The target was the ATP-dependent Clp protease adapter protein ClpS from Paraburkholderia phymatum.

Target sequence: MAIIPDKQDNTVLERQEQKLKPPAMFKVVLLNDDFTPMEFVVMIVQEYFNKDRETATQIMLKVHREGRGVCGVYTRDIASTKVEQVVTHARQAGHPLQCVMEEA

Starting antibody Fv, numbered sequentially along each chain: VH: EVQLVQSGAEVKKPGESLKISCKGSGYTFEYLFIGWVRQMPGKGLEWMGLISLYDSSTEYSPSFQGQVTISADKSITTAYLQWSSLKASDTAMYYCARVAQQYYYGLLSWGQGTLVTVSS VL: DIVMTQTPLSSPVTLGQPASISCRSSQSLVDFDILNLLSWLQQRPGQPPRLLIYEASNRASGVPDRFSGSGAGTDFTLKISRVEAEDVGVYYCMQVLQLPLTFGGGTKVEIK

Folding the sequences together gives this model.
């Protein structure tokens, strides 16, 4: 899951990009809405961001209380993939959960 | 920001059928759950049930199971509450309300109400 | 079903004086260890209910700060610090932890 993409990214891209310039890093952020169940958000954070239930619950509560919560920080390609996976899963489950990426 | 507008007051006789409506507008309407609440004259609030506008699934309070039908037409963002045969005891104010995150935040926006009067 | 018990049934209050309404649930309304899933509704005469307080203590948008909610678990309180004429109406607590949603019996606030 999240471990496999990180291994590939660390092996090949790190050597080439470090010689030219450091890669930009991106936060993957969940946004609050009035429709997506809180338990679904916890599951998403566990499944796609490799968090245990306690940590995923804290991220969900931050989304609920503050309107947004950071789930992790990744290179552009990995962050983009996680955003796409989360949004796709949410829509398949019938939820309008929004997930965005921001330069860190 | 979801707004709910209900159909107008109804005066009916026992045994007649009735279908009242709750039309919504706002952001992401297809994901809404719409609940129905009865308020008998001079009485408190009673939960009747809800419907998902995503998949049309319903859940009824046990007190109302088999007594009413909750349905929706997603194409016009409208939920319905329906009786096949009205009784005088159905005289009440009926509210629709938006159910947030299924039900965890409760009833965020309320329609204006539909007064149903059933008398001989 | 979660039974909601509300007291008093009627609360006549002098303008500018405080009012306090109690709500008790038959079981804990706590979820995720810290969320108290209790709402307060206001119904002014001739109007639909409106949300005043969610999660026991958070004011809904546009609700004046003279309204405050407190409590946890099974015991909750709504307070109006200085009652104004527009506060006349019936107040309901509502549990939002599970279906069916259930309401307290209501408390009528009126000016004496």
């Amino acid at each position: 899951m999240a471990i496999i993409p990180d291994k590939q990214d660390n092996t090949v891209l790190e050597r080439q990009e470090q010689k030219l310039k450091p890669p930009a890093m991106f936060k993957v952020v969940l946004l609050n809405d009035d429709f997506t169940p809180m338990e679904f958000v916890v599951m998403i954070v566990q499944e796609y961001f490799n968090k245990d239930r306690e940590t995923a619950t804290q991220i969900m509560l931050k989304v609920h209380r503050e309107g947004r919560g950071v789930c992790g920080v990744y290179t552009r390609d990995i962050a983009s993939t996680k955003v796409e996976q989360v949004v796709t899963h949410a829509r398949q489950a019938g939820h309008p959960l929004q997930c965005v990426m921001e330069e860190a | 920001e979801v707004q709910l507008v209900q159909s107008g007051a109804e005066v009916k006789k026992p045994g007649e059928s009735l279908k009242i409506s709750c039309k919504g507008s706002g952001y992401t309407f297809e994901y809404l759950f719409i609940g129905w609440v009865r308020q008998m004259p001079g009485k408190g609030l009673e939960w009747m049930g809800l419907i998902s506008l995503y998949d049309s699934s319903t859940e009824y309070s046990p007190s109302f199971q088999g007594q009413v039908t909750i349905s929706a037409d997603k194409s016009i963002t409208t939920a319905y509450l329906q009786w096949s045969s009205l009784k005088a005891s159905d005289t009440a104010m009926y509210y629709c309300a938006r159910v947030a995150q299924q039900y965890y935040y409760g009833l965020l926006s309320w329609g204006q109400g539909t007064l149903v009067t059933v008398s001989s | 079903d979660i039974v909601m018990t509300q007291t008093p049934l009627s609360s006549p209050v002098t303008l500018g004086q405080p009012a306090s309404i109690s709500c008790r649930s038959s079981q804990s309304l706590v979820d995720f260890d810290i969320l108290n899933l209790l709402s307060w509704l206001q119904q002014r005469p001739g109007q639909p209910p409106r949300l005043l307080i969610y999660e026991a203590s958070n004011r809904a948008s546009g609700v004046p700060d003279r309204f405050s909610g407190s409590g946890a678990g099974t015991d909750f309180t709504l307070k109006i610090s200085r009652v104004e004429a527009e506060d006349v109406g019936v107040y309901y607590c509502m549990q939002v932890l599970q279906l069916p949603l259930t309401f307290g019996g209501g408390t009528k606030v009126e000016i004496k």

Every structure and outcome here is a computer prediction, untested by experiment.

The first variant was heavy-chain Y54W/Q101P. Y54 lay against target G94, while Q101 touched target F35 and made a backbone-to-backbone hydrogen bond with D34. The prediction was essentially unchanged, so the starting design remained the incumbent. Tryptophan kept the G94 contact. Proline, which has no backbone NH, stayed on F35 without the hydrogen bond, and a new contact between heavy-chain A100 and target D34 may have compensated.

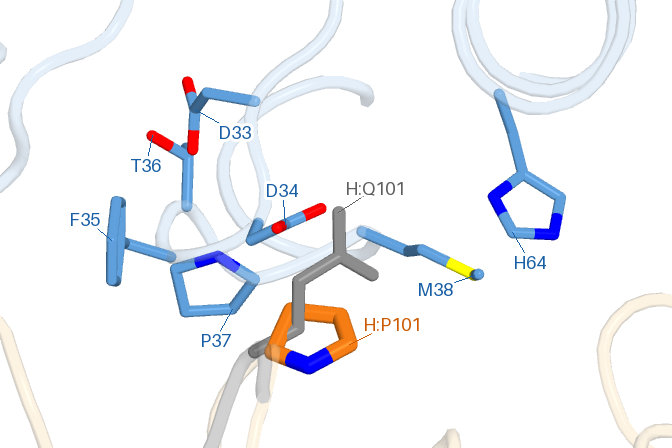
Heavy-chain Q101P near target D34, F35 and P37, with the old side chain in gray, the new one in orange and target residues in blue. The close-ups each come from a single predicted structure, whose polar contacts are dashed; the text counts only contacts that most of the models share.

Heavy-chain Y31L/Y105I/L108R came next. Y31 rested on target F35, G94, H95 and P96, L108 met target D34, and Y105 had no stable partner. The result was a predicted loss. The complex could not be placed reliably, leaving no contacts to show which swap was responsible.

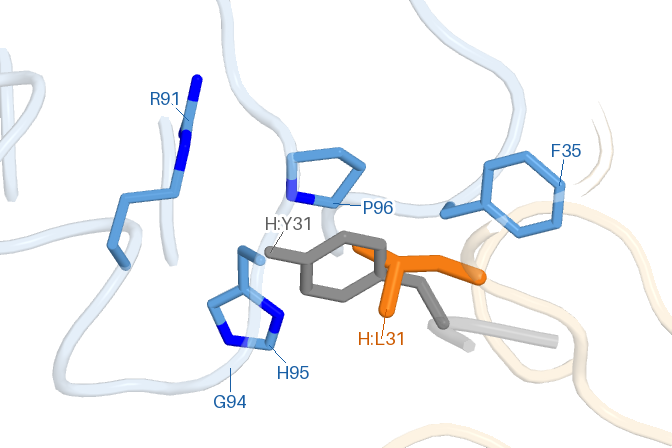
Heavy-chain Y31L beside target F35, G94, H95 and P96.

Heavy-chain T28N/Y54W/Q101P repeated the first pair of swaps and also replaced T28, which only grazed target F35. This brought a predicted gain, and all three swaps entered the incumbent. N28 settled against target F35 and P96, W54 stayed on G94, and P101 met F35 and P37. Heavy-chain R98 traded its salt bridge with target D34 for a hydrogen bond to that residue's backbone and packing against D34 and F35. Only T28N separated this variant from the first, so it earns the credit in this background, probably because its flat amide fitted against the two target rings.

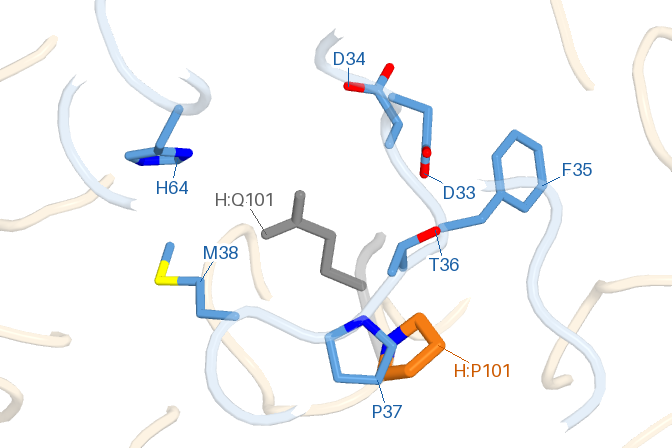
Heavy-chain Q101P with target D34, F35, T36 and P37.

In the new incumbent, heavy-chain Y105 leaned on target D34 and H64. Shortening it with Y105S made no real difference to the prediction, and the swap was dropped. Serine held neither contact, but heavy-chain P101 picked up target D34 and T36, perhaps making up for the missing ring.

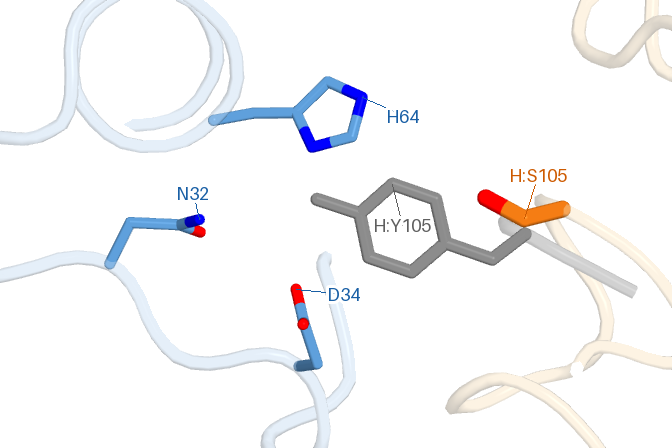
Heavy-chain Y105S near target N32, D34 and H64.

Heavy-chain P101W put a bulky side chain where proline had touched target F35 and P37. Again the prediction held level, and proline stayed. Tryptophan found no lasting partner, while heavy-chain Y103 reached target F35 and hydrogen-bonded to the backbone of T36. The loop seemed able to redistribute its contacts.

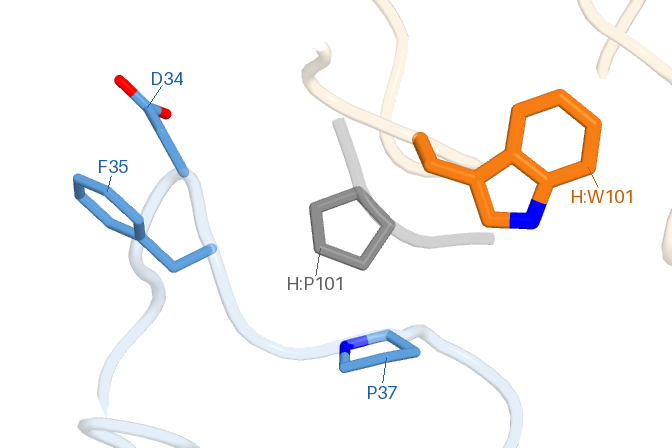
Heavy-chain P101W alongside target D34, F35 and P37.

Light-chain D33G removed an acidic side chain that had no consistent contact with ClpS. A slight predicted gain carried it into the incumbent. Glycine did not engage the target either, although heavy-chain P101 added target T36. Any benefit was probably indirect, through reduced charge or a more flexible loop.

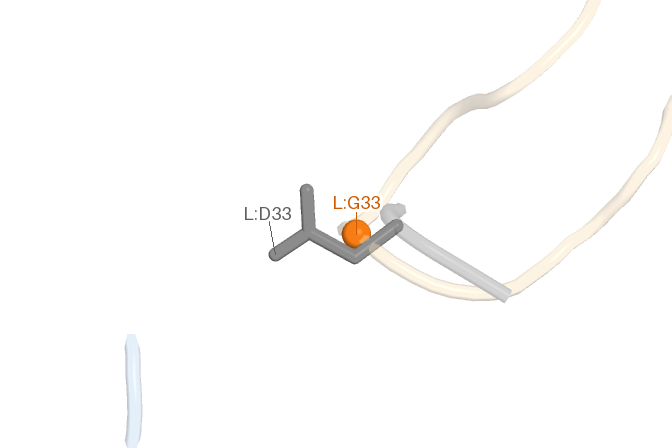
Light-chain D33G, with no target residue near enough to draw.

Heavy-chain Y31I/Y105S replaced two tyrosines, the first lying across target G94, H95 and P96 and the second now just brushing H64. The predicted loss was large, and no dependable binding arrangement emerged. Since Y105S alone had been neutral earlier, suspicion fell on Y31I, whose branched side chain cannot offer a ring's broad face.

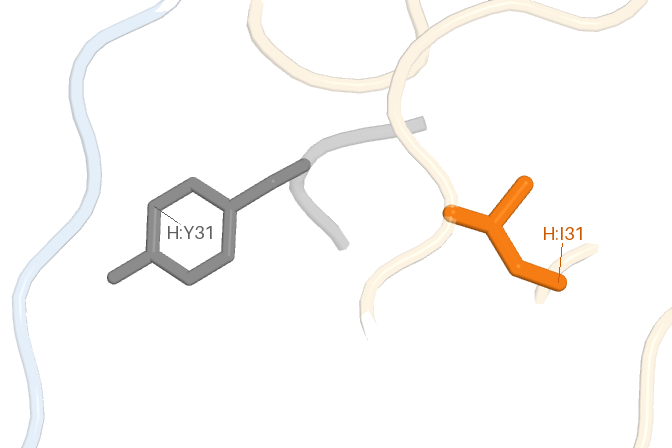
Heavy-chain Y31I, with the old binder overlaid on the new pose and no target residue within drawing range.

The next variant paired heavy-chain F33W with light-chain L37M, at positions that had no regular contact with the target. It produced a predicted gain and became the incumbent. W33 still sat off the target, and M37 only skimmed target M38, so the contacts explain little. Better packing beneath the binding loops is possible, but neither swap was tested alone.

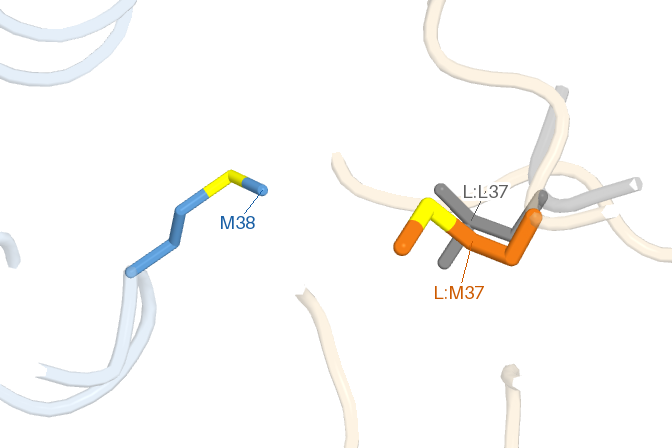
Light-chain L37M next to target M38.

Light-chain F32I/E55S changed a ring that lay against target M38, T57 and M60, and a glutamate that hydrogen-bonded to target H64. A large predicted loss followed, with the binder's placement uncertain. Removing the aromatic surface, the hydrogen bond or both could have been the cause.

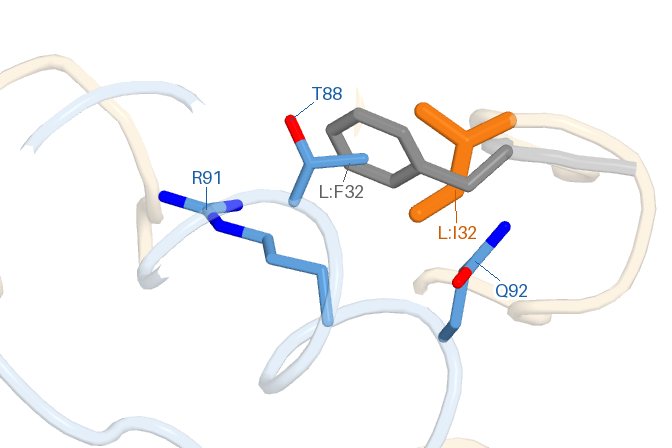
Light-chain F32I near target T88, R91 and Q92, with the old binder overlaid on the new pose.

Light-chain F32Y added a hydroxyl to that same ring on target M38, T57 and M60. The swap was kept after a slight predicted gain. Tyrosine preserved the packing and hydrogen-bonded to both the side chain and backbone of target E39, which plausibly supplied the small benefit.

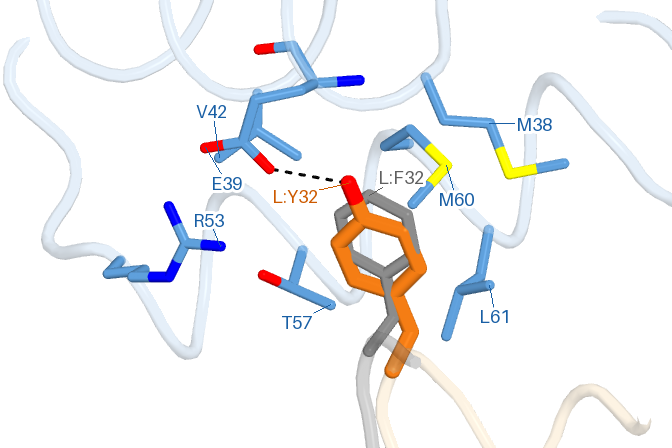
Light-chain F32Y among target M38, E39, T57 and M60.

Heavy-chain Y31M/W54Y was then combined with light-chain I34Y. Y31 had covered target F35 and G94 through P96, W54 had touched G94, and I34 had met L61. This variant suffered a large predicted loss and yielded no trustworthy pose. Tyrosine had served about as well as tryptophan at heavy-chain 54 earlier, making the other two swaps likelier causes.

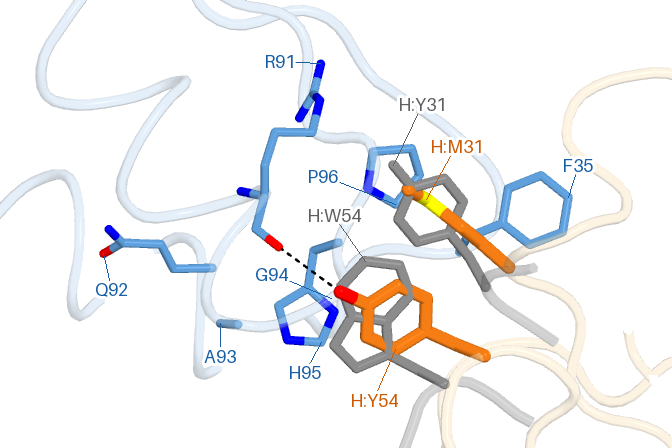
Heavy-chain Y31M/W54Y around target F35, G94, H95 and P96.

Heavy-chain Y31K changed only the tyrosine spanning target F35, G94, H95 and P96. That was enough for a large predicted loss. Lysine hardly reached G94, heavy-chain N28 came away from target F35 and P96, and heavy-chain R98 returned to its salt bridge with target D34. A flexible, charged side chain apparently could neither cover this patch nor support the neighboring contacts.

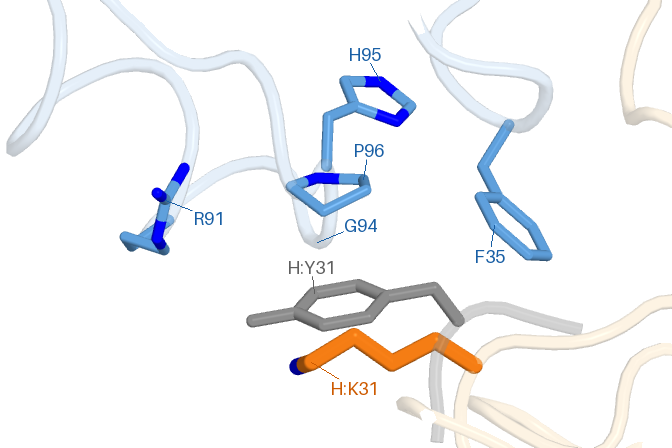
Heavy-chain Y31K with target F35, G94, H95 and P96.

Another variant joined heavy-chain Y31N/Q102I to light-chain E55N. Y31 occupied its usual patch, Q102 touched target P37, and E55 hydrogen-bonded to target H64. The outcome was a large predicted loss, with a pose too uncertain to interpret. That fitted the other Y31 replacements, though any of the three swaps could have contributed.

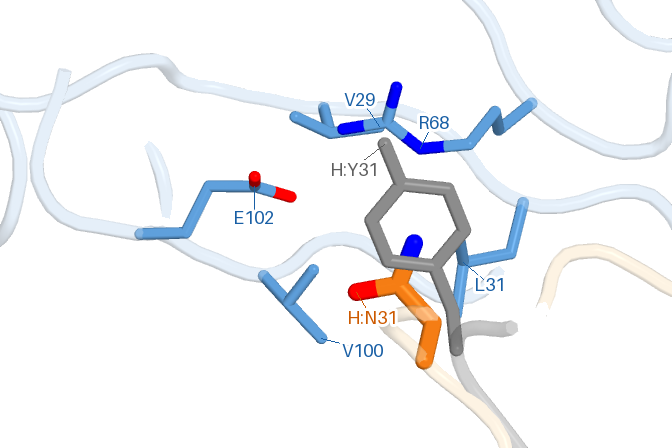
Heavy-chain Y31N near target V29, L31 and R68, with the old binder overlaid on the new pose.

Heavy-chain Q102R/Y104G was tried with the light-chain reversion Y32F. Q102 sat against target P37, Y104 had no persistent contact, and Y32 bonded to target E39 while resting on M38, T57 and M60. Together the swaps gave a predicted gain and were retained. R102 hydrogen-bonded to target N32 and lay along D34 and H64, and heavy-chain Y103 also reached H64. G104 grazed target M38, while light-chain F32 kept its packing and touched E39 without the hydrogen bonds. Arginine's length and positive charge may have suited the polar patch around D34, and glycine may have let the loop adjust, but their effects were not separated.

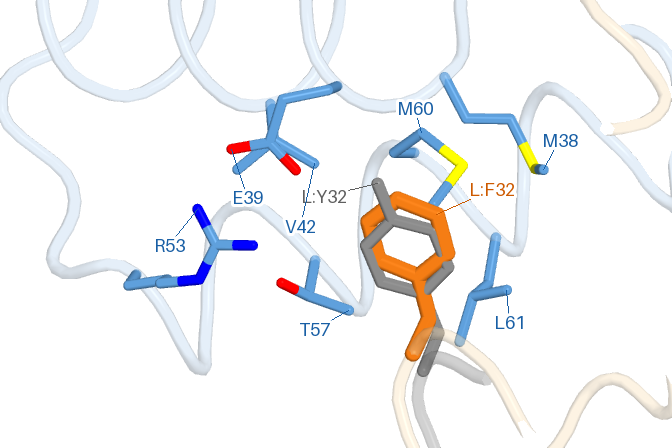
Light-chain Y32F among target M38, E39, T57 and M60.

That variant was the best overall, with a confidently modelled interface and a large predicted gain over the start. It carried heavy-chain T28N/F33W/Y54W/Q101P/Q102R/Y104G and light-chain D33G/L37M.

Final sequence: VH: EVQLVQSGAEVKKPGESLKISCKGSGYNFEYLWIGWVRQMPGKGLEWMGLISLWDSSTEYSPSFQGQVTISADKSITTAYLQWSSLKASDTAMYYCARVAPRYGYGLLSWGQGTLVTVSS VL: DIVMTQTPLSSPVTLGQPASISCRSSQSLVDFGILNMLSWLQQRPGQPPRLLIYEASNRASGVPDRFSGSGAGTDFTLKISRVEAEDVGVYYCMQVLQLPLTFGGGTKVEIK

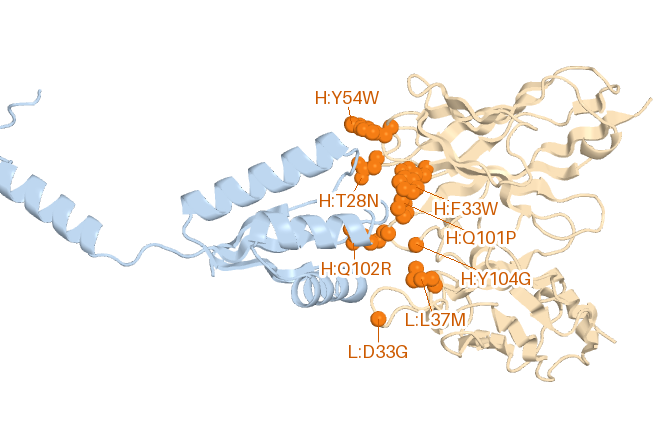
The whole final complex, with ClpS in pale blue, the binder in pale orange and side chains that differ from the start as orange spheres.

The predictions favor a binder that covers target F35 and the G94 to P96 loop with tyrosine at heavy-chain 31, asparagine at 28 and an aromatic ring at 54. Around target N32, D34 and H64, they favor long side chains that can hydrogen-bond: heavy-chain R98, R102 and Y103, and light-chain E55, though none was tested alone. On the helical surface around target M38, M60 and L61, they favor phenylalanine or tyrosine at light-chain 32, beside the hydrophobic I34 and L35 of the same chain.

Heavy-chain 101 and 105 appear tolerant of very different side chains. The clearest thing to avoid is replacing heavy-chain Y31, since every variant that did so showed a predicted loss. Removing the ring at light-chain 32 together with the glutamate at light-chain 55 is also expected to weaken binding sharply.